# Side-chain changes in a minibinder against a protein tyrosine phosphatase

The starting design is an 87-residue minibinder that rests two helices against its target, a protein tyrosine phosphatase.

Target sequence: MRTRRKQPDVPAPDSPWSEVVPGLWMGGHEFRGRTGQLEFAVVRDEFDLVQTLLRLPGHGPDPGVEHHVWPIPDGPLDGTQLAGVIRLAEAACEALDGGRRVLVRCYHGYNRSGLVVAHALVRRSHSVEQAIRLIRSRRSPWALHNDLFVDYLRAGLSTARLLEELAE

Starting design: MSERERRREIISEIAEMARGDPSREDLREIAGQIMGVFFRRKTLEEMIEFLEELIEEMERQGGDPEVIEAIKEIKEELEKKLEEKRQ

Here is the predicted structure of the unmutated complex.
């Protein structure tokens, strides 16, 4: 049994958000600017839908922007928390089908955002391994560095997709 | 509560949600609960055993046949992975 562990120190991302596939972005609240200083990533109206997995006051989006808030830890998740991840991924895919720009964010835009984005990519016909590679190449080599979430994706995501297909 | 009692509670909750005509939200919750059981670091054998018990209970309660079939497909996928590891 794997016990909960503190996250390793990882480098801050080099950008506030990164486009993984057309219209689907992942990001965080903090990034390293061009001068090497840490800056906040504050969302205003850059996206049509923002999905927030860790909310910080004052970080947006603007009041007219559609905002889904589903706080989850960067650690073990229960079944209800995972059902919400599935719901967010489905909503992201529906928004993309409508030509909308979607941001999925957590603190760095690595692990929790990666979980939702990977699910959305698999729903849109990527394999799990393709989704992981794409996230890491577009956002950061440190994206999805939480082995617990990688284990989720590899062991369980096709399970969730099969049941979602019934609802369609 | 023991681990076996918790598992029986989860199976009972899923079987109840799968009776009748489960909504889209019910199906998301069922998927999440199954993934949550897998998340607790189960071996493939334990995951398969959980799904076997779940299928039996759903069949006993008259669960939605399409949901039961989807869960059987999940079990079959895990059984293939287990056979691959044994070779």
């Amino acid at each position: 049994m794997r016990t909960r562990r503190k996250q390793p120190d990882v480098p801050a991302p080099d950008s506030p958000w990164s486009e993984v596939v057309p219209g689907l972005w992942m990001g965080g609240h903090e990034f390293r600017g061009r001068t090497g200083q840490l800056e906040f990533a504050v969302v205003r109206d850059e996206f049509d839908l923002v999905q927030t997995l860790l909310r910080l006051p004052g970080h947006g989006p603007d009041p007219g922007v559609e905002h889904h808030v589903w706080p989850i830890p960067d650690g073990p998740l229960d079944g209800t928390q995972l059902a919400g991840v599935i719901r967010l991924a489905e909503a992201a895919c529906e928004a993309l089908d409508g030509g909308r720009r979607v941001l999925v964010r957590c603190y760095h835009g690595y692990n929790r955002s990666g979980l939702v984005v990977a699910h959305a990519l698999v729903r849109r016909s990527h394999s799990v391994e393709q989704a992981i590679r794409l996230i890491r190449s577009r956002r950061s080599p440190w994206a999805l560095h939480n082995d617990l979430f990688v284990d989720y994706l590899r062991a369980g995501l096709s399970t969730a997709r099969l049941l979602e297909e019934l609802a369609e | 509560m023991s681990e076996r009692e918790r598992r029986r509670e989860i199976i009972s909750e899923i079987a109840e949600m799968a009776r009748g005509d489960p909504s889209r939200e019910d199906l998301r919750e069922i998927a999440g609960q199954i993934m949550g059981v897998f998340f607790r670091r189960k071996t493939l054998e334990e995951m398969i055993e959980f799904l076997e018990e779940l299928i039996e209970e759903m069949e006993r309660q008259g669960g939605d046949p399409e949901v039961i079939e989807a869960i059987k497909e999940i079990k079959e996928e895990l059984e293939k992975k287990l056979e691959e590891k044994r070779q």

Binder helix 2 runs across the site, with Arg24 and Arg28 pairing with target Glu90, Met35 lying against target Ile86, and Phe39 reaching target Tyr152. Helix 4 lies along the target's last helix, from Ser158 to Leu166.

All structures and outcomes described here come from computational prediction of the interface, not from measurement. Mutations are always in the binder, and each candidate is compared with the working design, the best one so far.

## p.Gly32Asn + p.Gly36Ile

Replacing both glycines gives a candidate predicted to bind worse. In helix 2, both lie close to target Gly79 and Leu82, and Gly32 also grazes Ala83 and Ile86. The candidate cannot be placed reliably. Added bulk may hold the helices apart, though either mutation could be responsible.

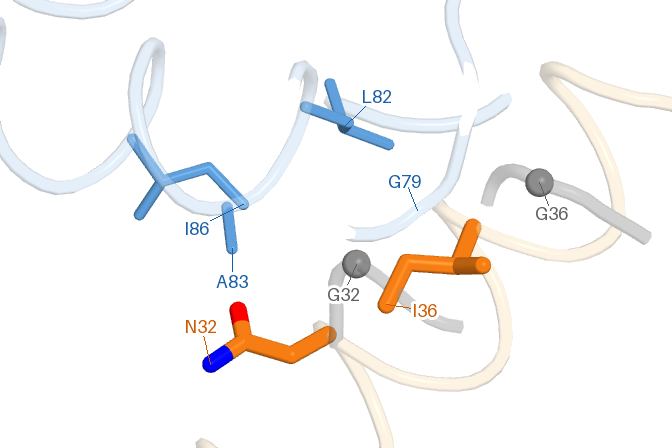
Mutations p.Gly32Asn and p.Gly36Ile near target Gly79, Leu82, Ala83 and Ile86, with old side chains gray, new ones orange and target residues blue. Dashes in these pictures mark polar contacts in a single prediction; only those that persist from model to model count as bonds in the text.

## p.Gly32Leu + p.Arg41Thr

With leucine at 32 and threonine at 41, predicted binding is worse, and the pose is uncertain. Loop residue Arg41 has no stable target partner, so crowding at position 32 is the likelier cause.

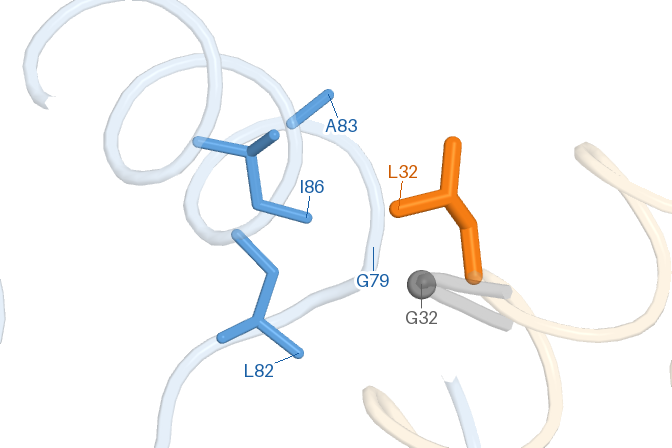
Mutation p.Gly32Leu beside target Gly79, Leu82, Ala83 and Ile86.

## p.Arg28Asp + p.Gly32Ser + p.Phe39Leu

This triple mutant is predicted to bind worse and has no dependable placement. Aspartate puts a negative charge where Arg28 pairs with target Glu90, serine enlarges position 32, and leucine removes the ring lying against target Pro76, Leu77, Leu148 and Tyr152. These effects cannot be separated.

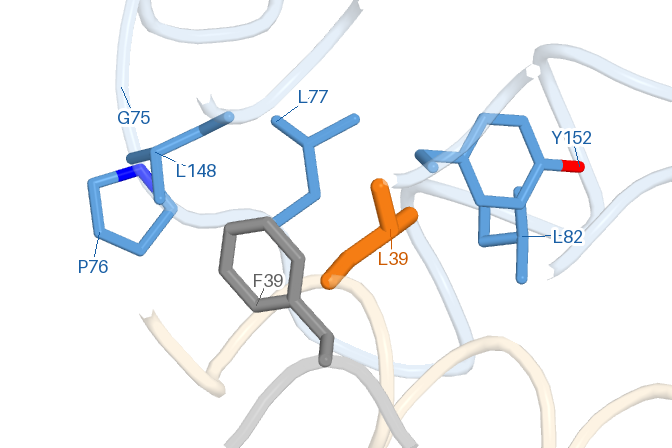
Mutation p.Phe39Leu among target Pro76, Leu77, Leu148 and Tyr152.

## p.Glu73Lys

Reversing this charge in helix 4 yields a candidate predicted to bind better, and it becomes the working design. Both side chains only brush target Leu162, while binder Glu25 loses its salt bridge to target Arg87. The contacts do not explain the gain.

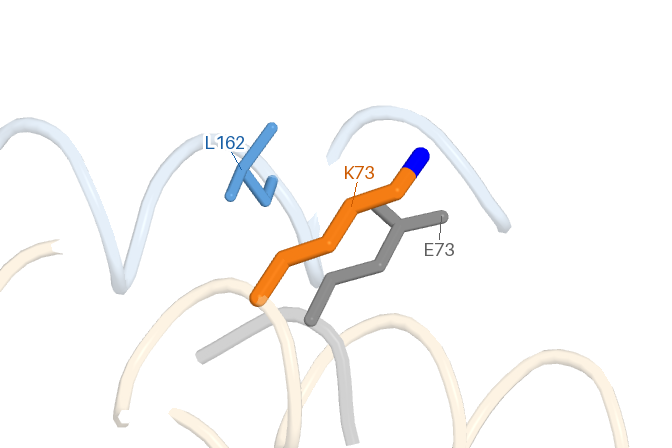
Mutation p.Glu73Lys next to target Leu162.

## p.Val67Leu + p.Ile74His + p.Lys81Asp

Together, these helix 4 mutations are predicted to make binding worse. Leu67 keeps valine's contact with target Leu166. His74 trades isoleucine's packing against target Thr159 and Leu163 for contact with Ser158 and a hydrogen bond to Thr159. Asp81 loses lysine's hydrogen bond to the backbone of target Arg154. The new polar contact may not repay these losses.

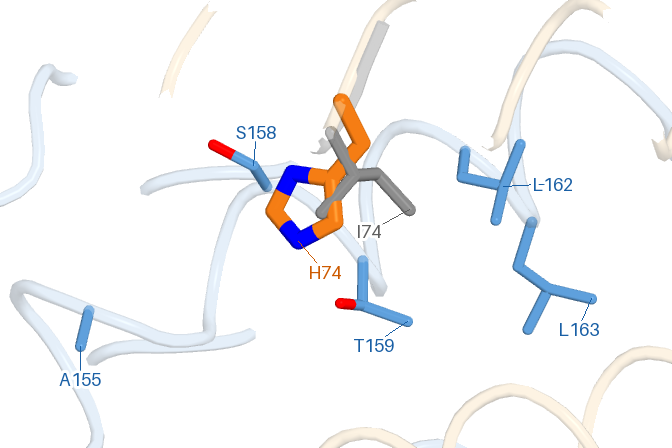
Mutation p.Ile74His near target Ser158, Thr159, Leu162 and Leu163.

## p.Gln33Trp + p.Met35Arg

Tryptophan at 33 with arginine at 35 is predicted to bind far worse, with no trustworthy pose. Gln33 sits against target Gly79, and Met35 against target Ile86, Tyr152 and Ala160. Burying a charge in that largely nonpolar patch is probably costly, and the indole may also fit poorly.

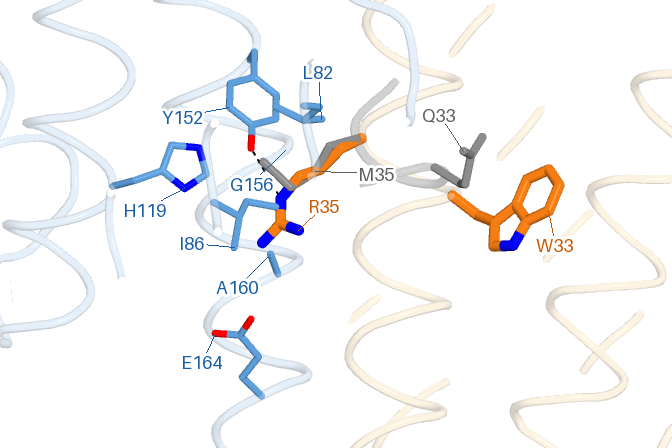
Mutations p.Gln33Trp and p.Met35Arg with target Leu82, Ile86, Tyr152 and Ala160.

## p.Leu27Lys + p.Gln33Tyr

The candidate carrying Lys27 and Tyr33 is predicted to bind far worse, and its position is unresolved. A charged residue replaces the leucine covering target Leu166 and Ala167, while a ring replaces the glutamine beside target Gly79. Either could disturb the fit.

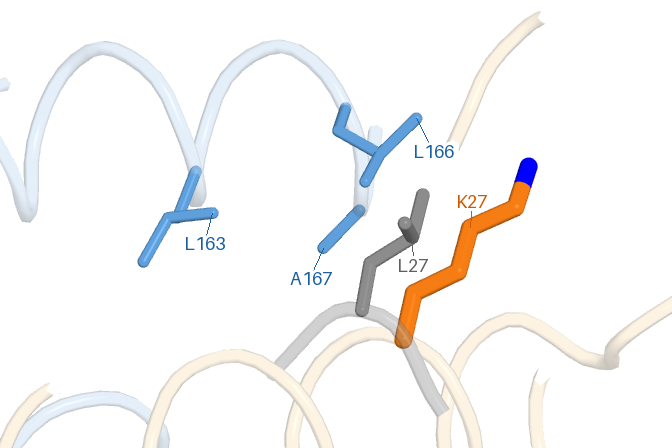
Mutation p.Leu27Lys beside target Leu163, Leu166 and Ala167.

## p.Arg24Glu + p.Arg28Leu + p.Glu77Tyr

These three mutations leave predicted binding far worse, and no reliable complex emerges. Both arginines that pair with target Glu90 are gone, and Glu24 could repel it. Glu77 only skims the target's last helix, so the lost charge pairing is the more plausible cause.

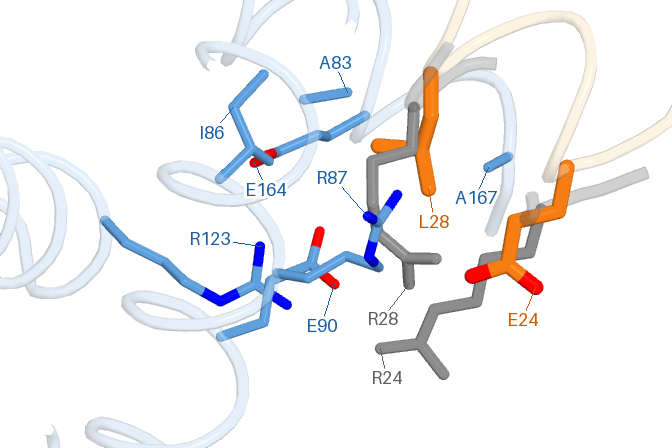
Mutations p.Arg24Glu and p.Arg28Leu near target Ile86, Arg87, Glu90 and Arg123.

## p.Phe39Gln + p.Arg41Asp

With glutamine at 39 and aspartate at 41, the binder is predicted to bind better, and both are carried forward. Gln39 keeps contact with target Leu148 and Tyr152 but gives up the ring's contacts with Pro76, Leu77, Leu82 and Phe149. Position 41 still has no stable partner.

Binder Phe38 now meets target Ala155, binder Lys42 pairs with target Asp151, and binder Met35 exchanges target Ile86 and Ala160 for Gly156. The helix may settle differently, but neither mutation can be credited alone.

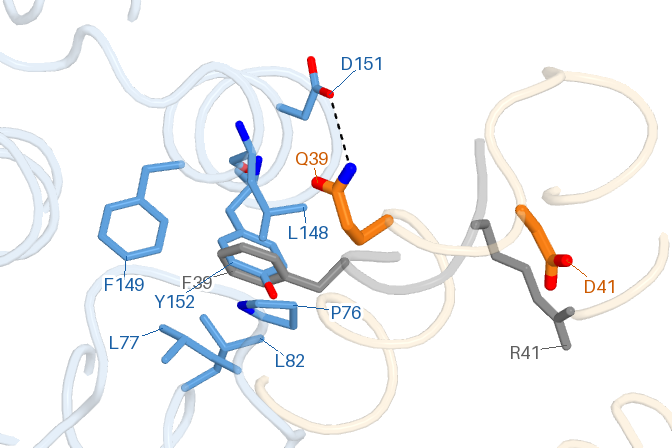
Mutations p.Phe39Gln and p.Arg41Asp near target Leu77, Leu148, Asp151 and Tyr152.

## p.Met35Gln + p.Ile74Val + p.Lys81His

This combination is predicted to bind far worse and cannot be positioned with confidence. Glutamine brings a polar amide to methionine's seat among target Leu82, His119, Tyr152 and Gly156, while valine shortens the side chain against target Thr159 and Leu162. Lys81 is marginal here, so weakened nonpolar packing is the likelier explanation.

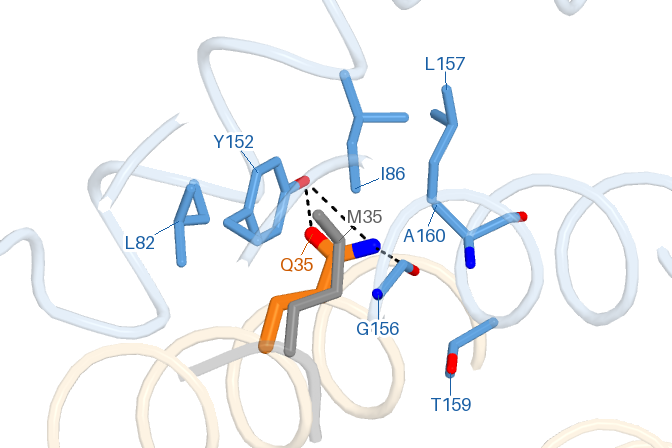
Mutation p.Met35Gln among target Leu82, Ile86, Tyr152 and Gly156.

## p.Gln33Asp + p.Phe38Gln + p.Glu66Asp

Predicted binding with these three mutations is far worse. Asp33 largely withdraws from target Gly79. Gln38 still meets target Ala155 and hydrogen-bonds to its backbone, but offers less nonpolar surface than phenylalanine. Position 66 stays at the fringe of target Leu166. The binder's Glu29 hydrogen bond to target Thr80 and Lys42 salt bridge also disappear, so the cost may be shared.

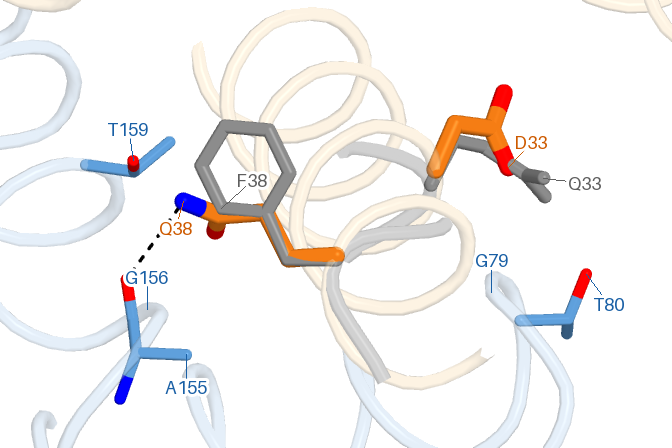
Mutations p.Gln33Asp and p.Phe38Gln near target Gly79, Thr80 and Ala155.

## p.Gln39Leu

Leucine alone at 39 is predicted to bind worse. It keeps target Tyr152 but exchanges Leu148 for Asp151, and the binder's Phe38 contact and Lys42 salt bridge are lost. A nonpolar side chain may suit this partly charged edge less well than an amide.

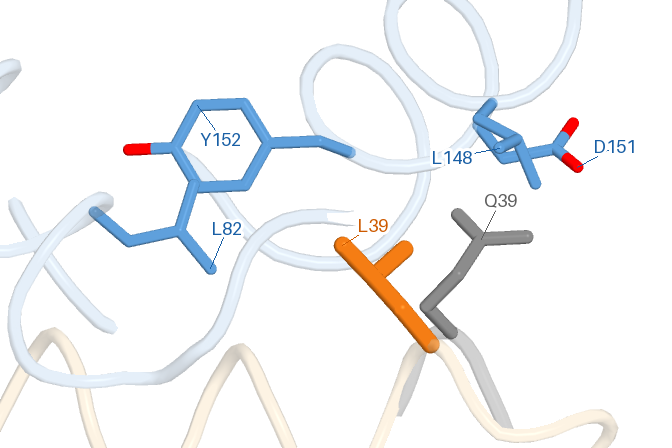
Mutation p.Gln39Leu beside target Leu148, Asp151 and Tyr152.

## p.Leu27Lys

On its own, lysine at 27 gives far worse predicted binding. It retains target Ala167, but a backbone hydrogen bond replaces leucine's packing against target Leu166. This mutation is enough to cause a large loss, suggesting that the site needs nonpolar cover.

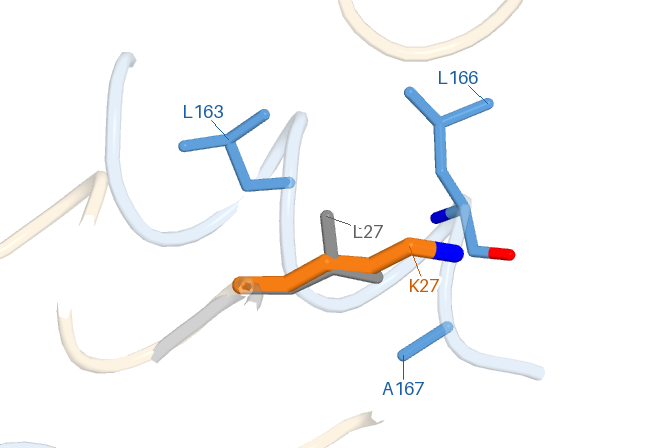
Mutation p.Leu27Lys with target Leu163, Leu166 and Ala167.

## p.Arg24Ser + p.Arg28Tyr + p.Lys73Tyr

This candidate is predicted to bind far worse. Ser24 hydrogen-bonds to the backbone of target Ala167, Tyr28 lies against target Ile86, Arg87 and Glu164, and Tyr73 rests on target Leu162. These contacts apparently cannot replace the arginines' salt bridges to target Glu90 and Glu94, although losing Lys73 may also contribute.

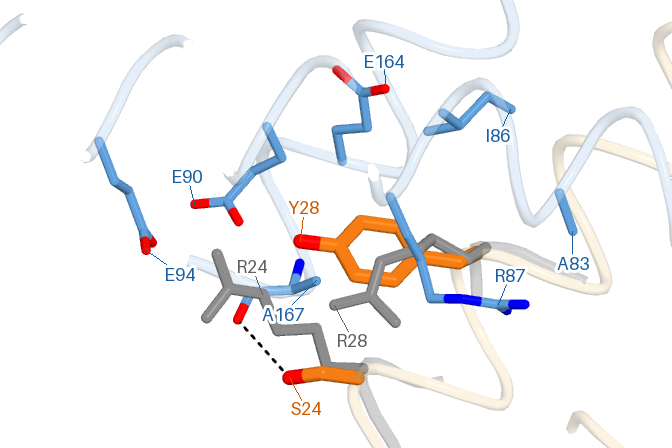
Mutations p.Arg24Ser and p.Arg28Tyr near target Arg87, Glu90, Glu94 and Ala167.

## p.Leu27Lys + p.Arg40Phe

Pairing Lys27 with Phe40 is predicted to make binding far worse. Lysine reaches target Leu166 and Ala167, as leucine does, and neither residue at 40 engages the target consistently. Given the single mutant's result, a charge on this nonpolar patch is probably the problem even when contact persists.

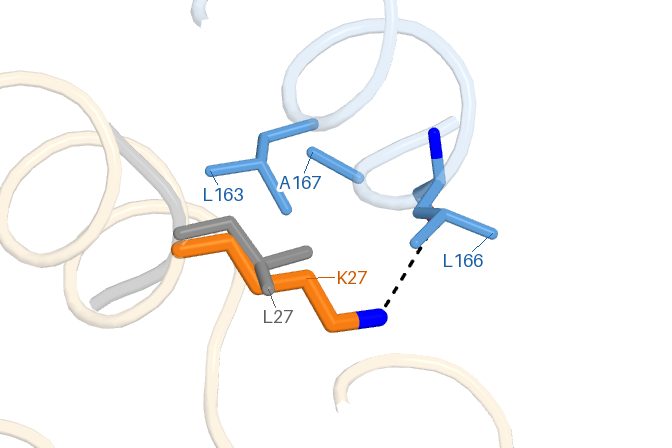
Mutation p.Leu27Lys against target Leu163, Leu166 and Ala167.

## p.Glu66Phe + p.Val67Phe

Adjacent phenylalanines in helix 4 are predicted to bind worse. The original residues graze target Leu166, whereas neither ring finds a stable partner. Binder Leu27 also loses target Leu166, and binder Ala31 loses target Leu163, suggesting that the bulk disturbs neighboring packing.

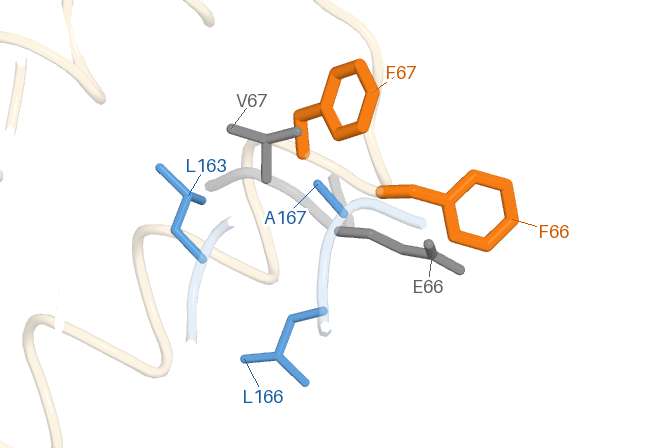
Mutations p.Glu66Phe and p.Val67Phe near target Leu163, Leu166 and Ala167.

## p.Asp21Ser + p.Glu29Leu + p.Gly36Glu

With these three mutations, the binder is predicted to bind far better, and all are retained. Leu29 stays against target Thr80 without glutamate's hydrogen bond. Where glycine only skims target Leu82, Glu36 lies against target Asp78 and hydrogen-bonds to the backbone of Gly79, possibly anchoring the start of that helix. Loop position 21 remains without a stable partner.

Binder Glu25 regains its salt bridge to target Arg87, while the Lys42 salt bridge and the Gln33 contact are lost. No single mutation can be credited.

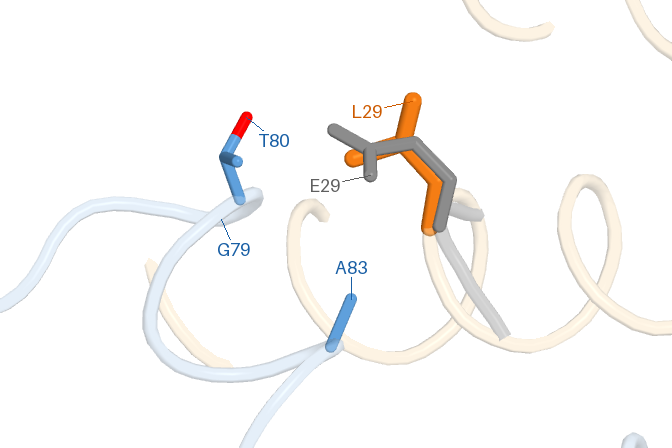
Mutation p.Glu29Leu beside target Gly79, Thr80 and Ala83.

## The resulting design

The best design carries p.Asp21Ser + p.Glu29Leu + p.Gly36Glu + p.Phe39Gln + p.Arg41Asp + p.Glu73Lys. It has a confidently modelled interface and is predicted to bind far better than the starting design.

Final sequence: MSERERRREIISEIAEMARGSPSREDLRLIAGQIMEVFQRDKTLEEMIEFLEELIEEMERQGGDPEVIEAIKKIKEELEKKLEEKRQ

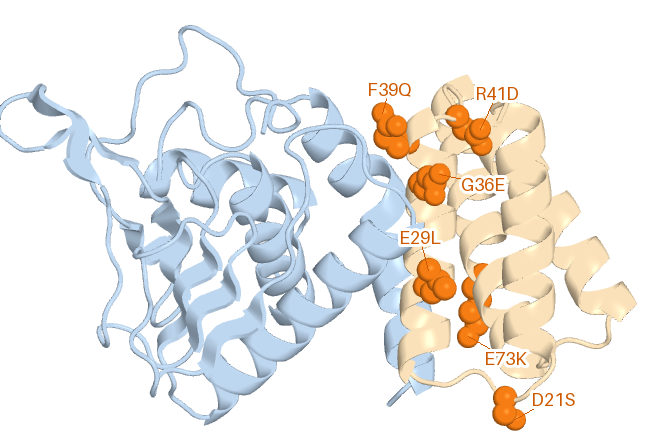
The final complex, with the target pale blue, the binder pale orange and side chains that differ from the start as orange spheres.

## What the target asks of a binder

The predictions favor arginines at binder positions 24 and 28, facing the target's acidic patch at Glu90 and Glu94. They also favor nonpolar residues along the target's last helix: Leu27 against Leu166 and Ala167, Ile74 against Thr159 and Leu162, Phe38 against Ala155, and Met35 between Leu82 and Tyr152.

At the edges, the models prefer glutamine to leucine at binder position 39 and lysine to glutamate at 73. Leu29 and Glu36 are favored as part of a group with Ser21.

Lysine at 27 is the clearest thing to avoid. Predictions from combined mutations also argue against enlarging Gly32, replacing Gln33, making position 35 polar, or placing rings at both 66 and 67. An added hydrogen bond is no assurance of better predicted binding when it displaces nonpolar packing or a salt bridge.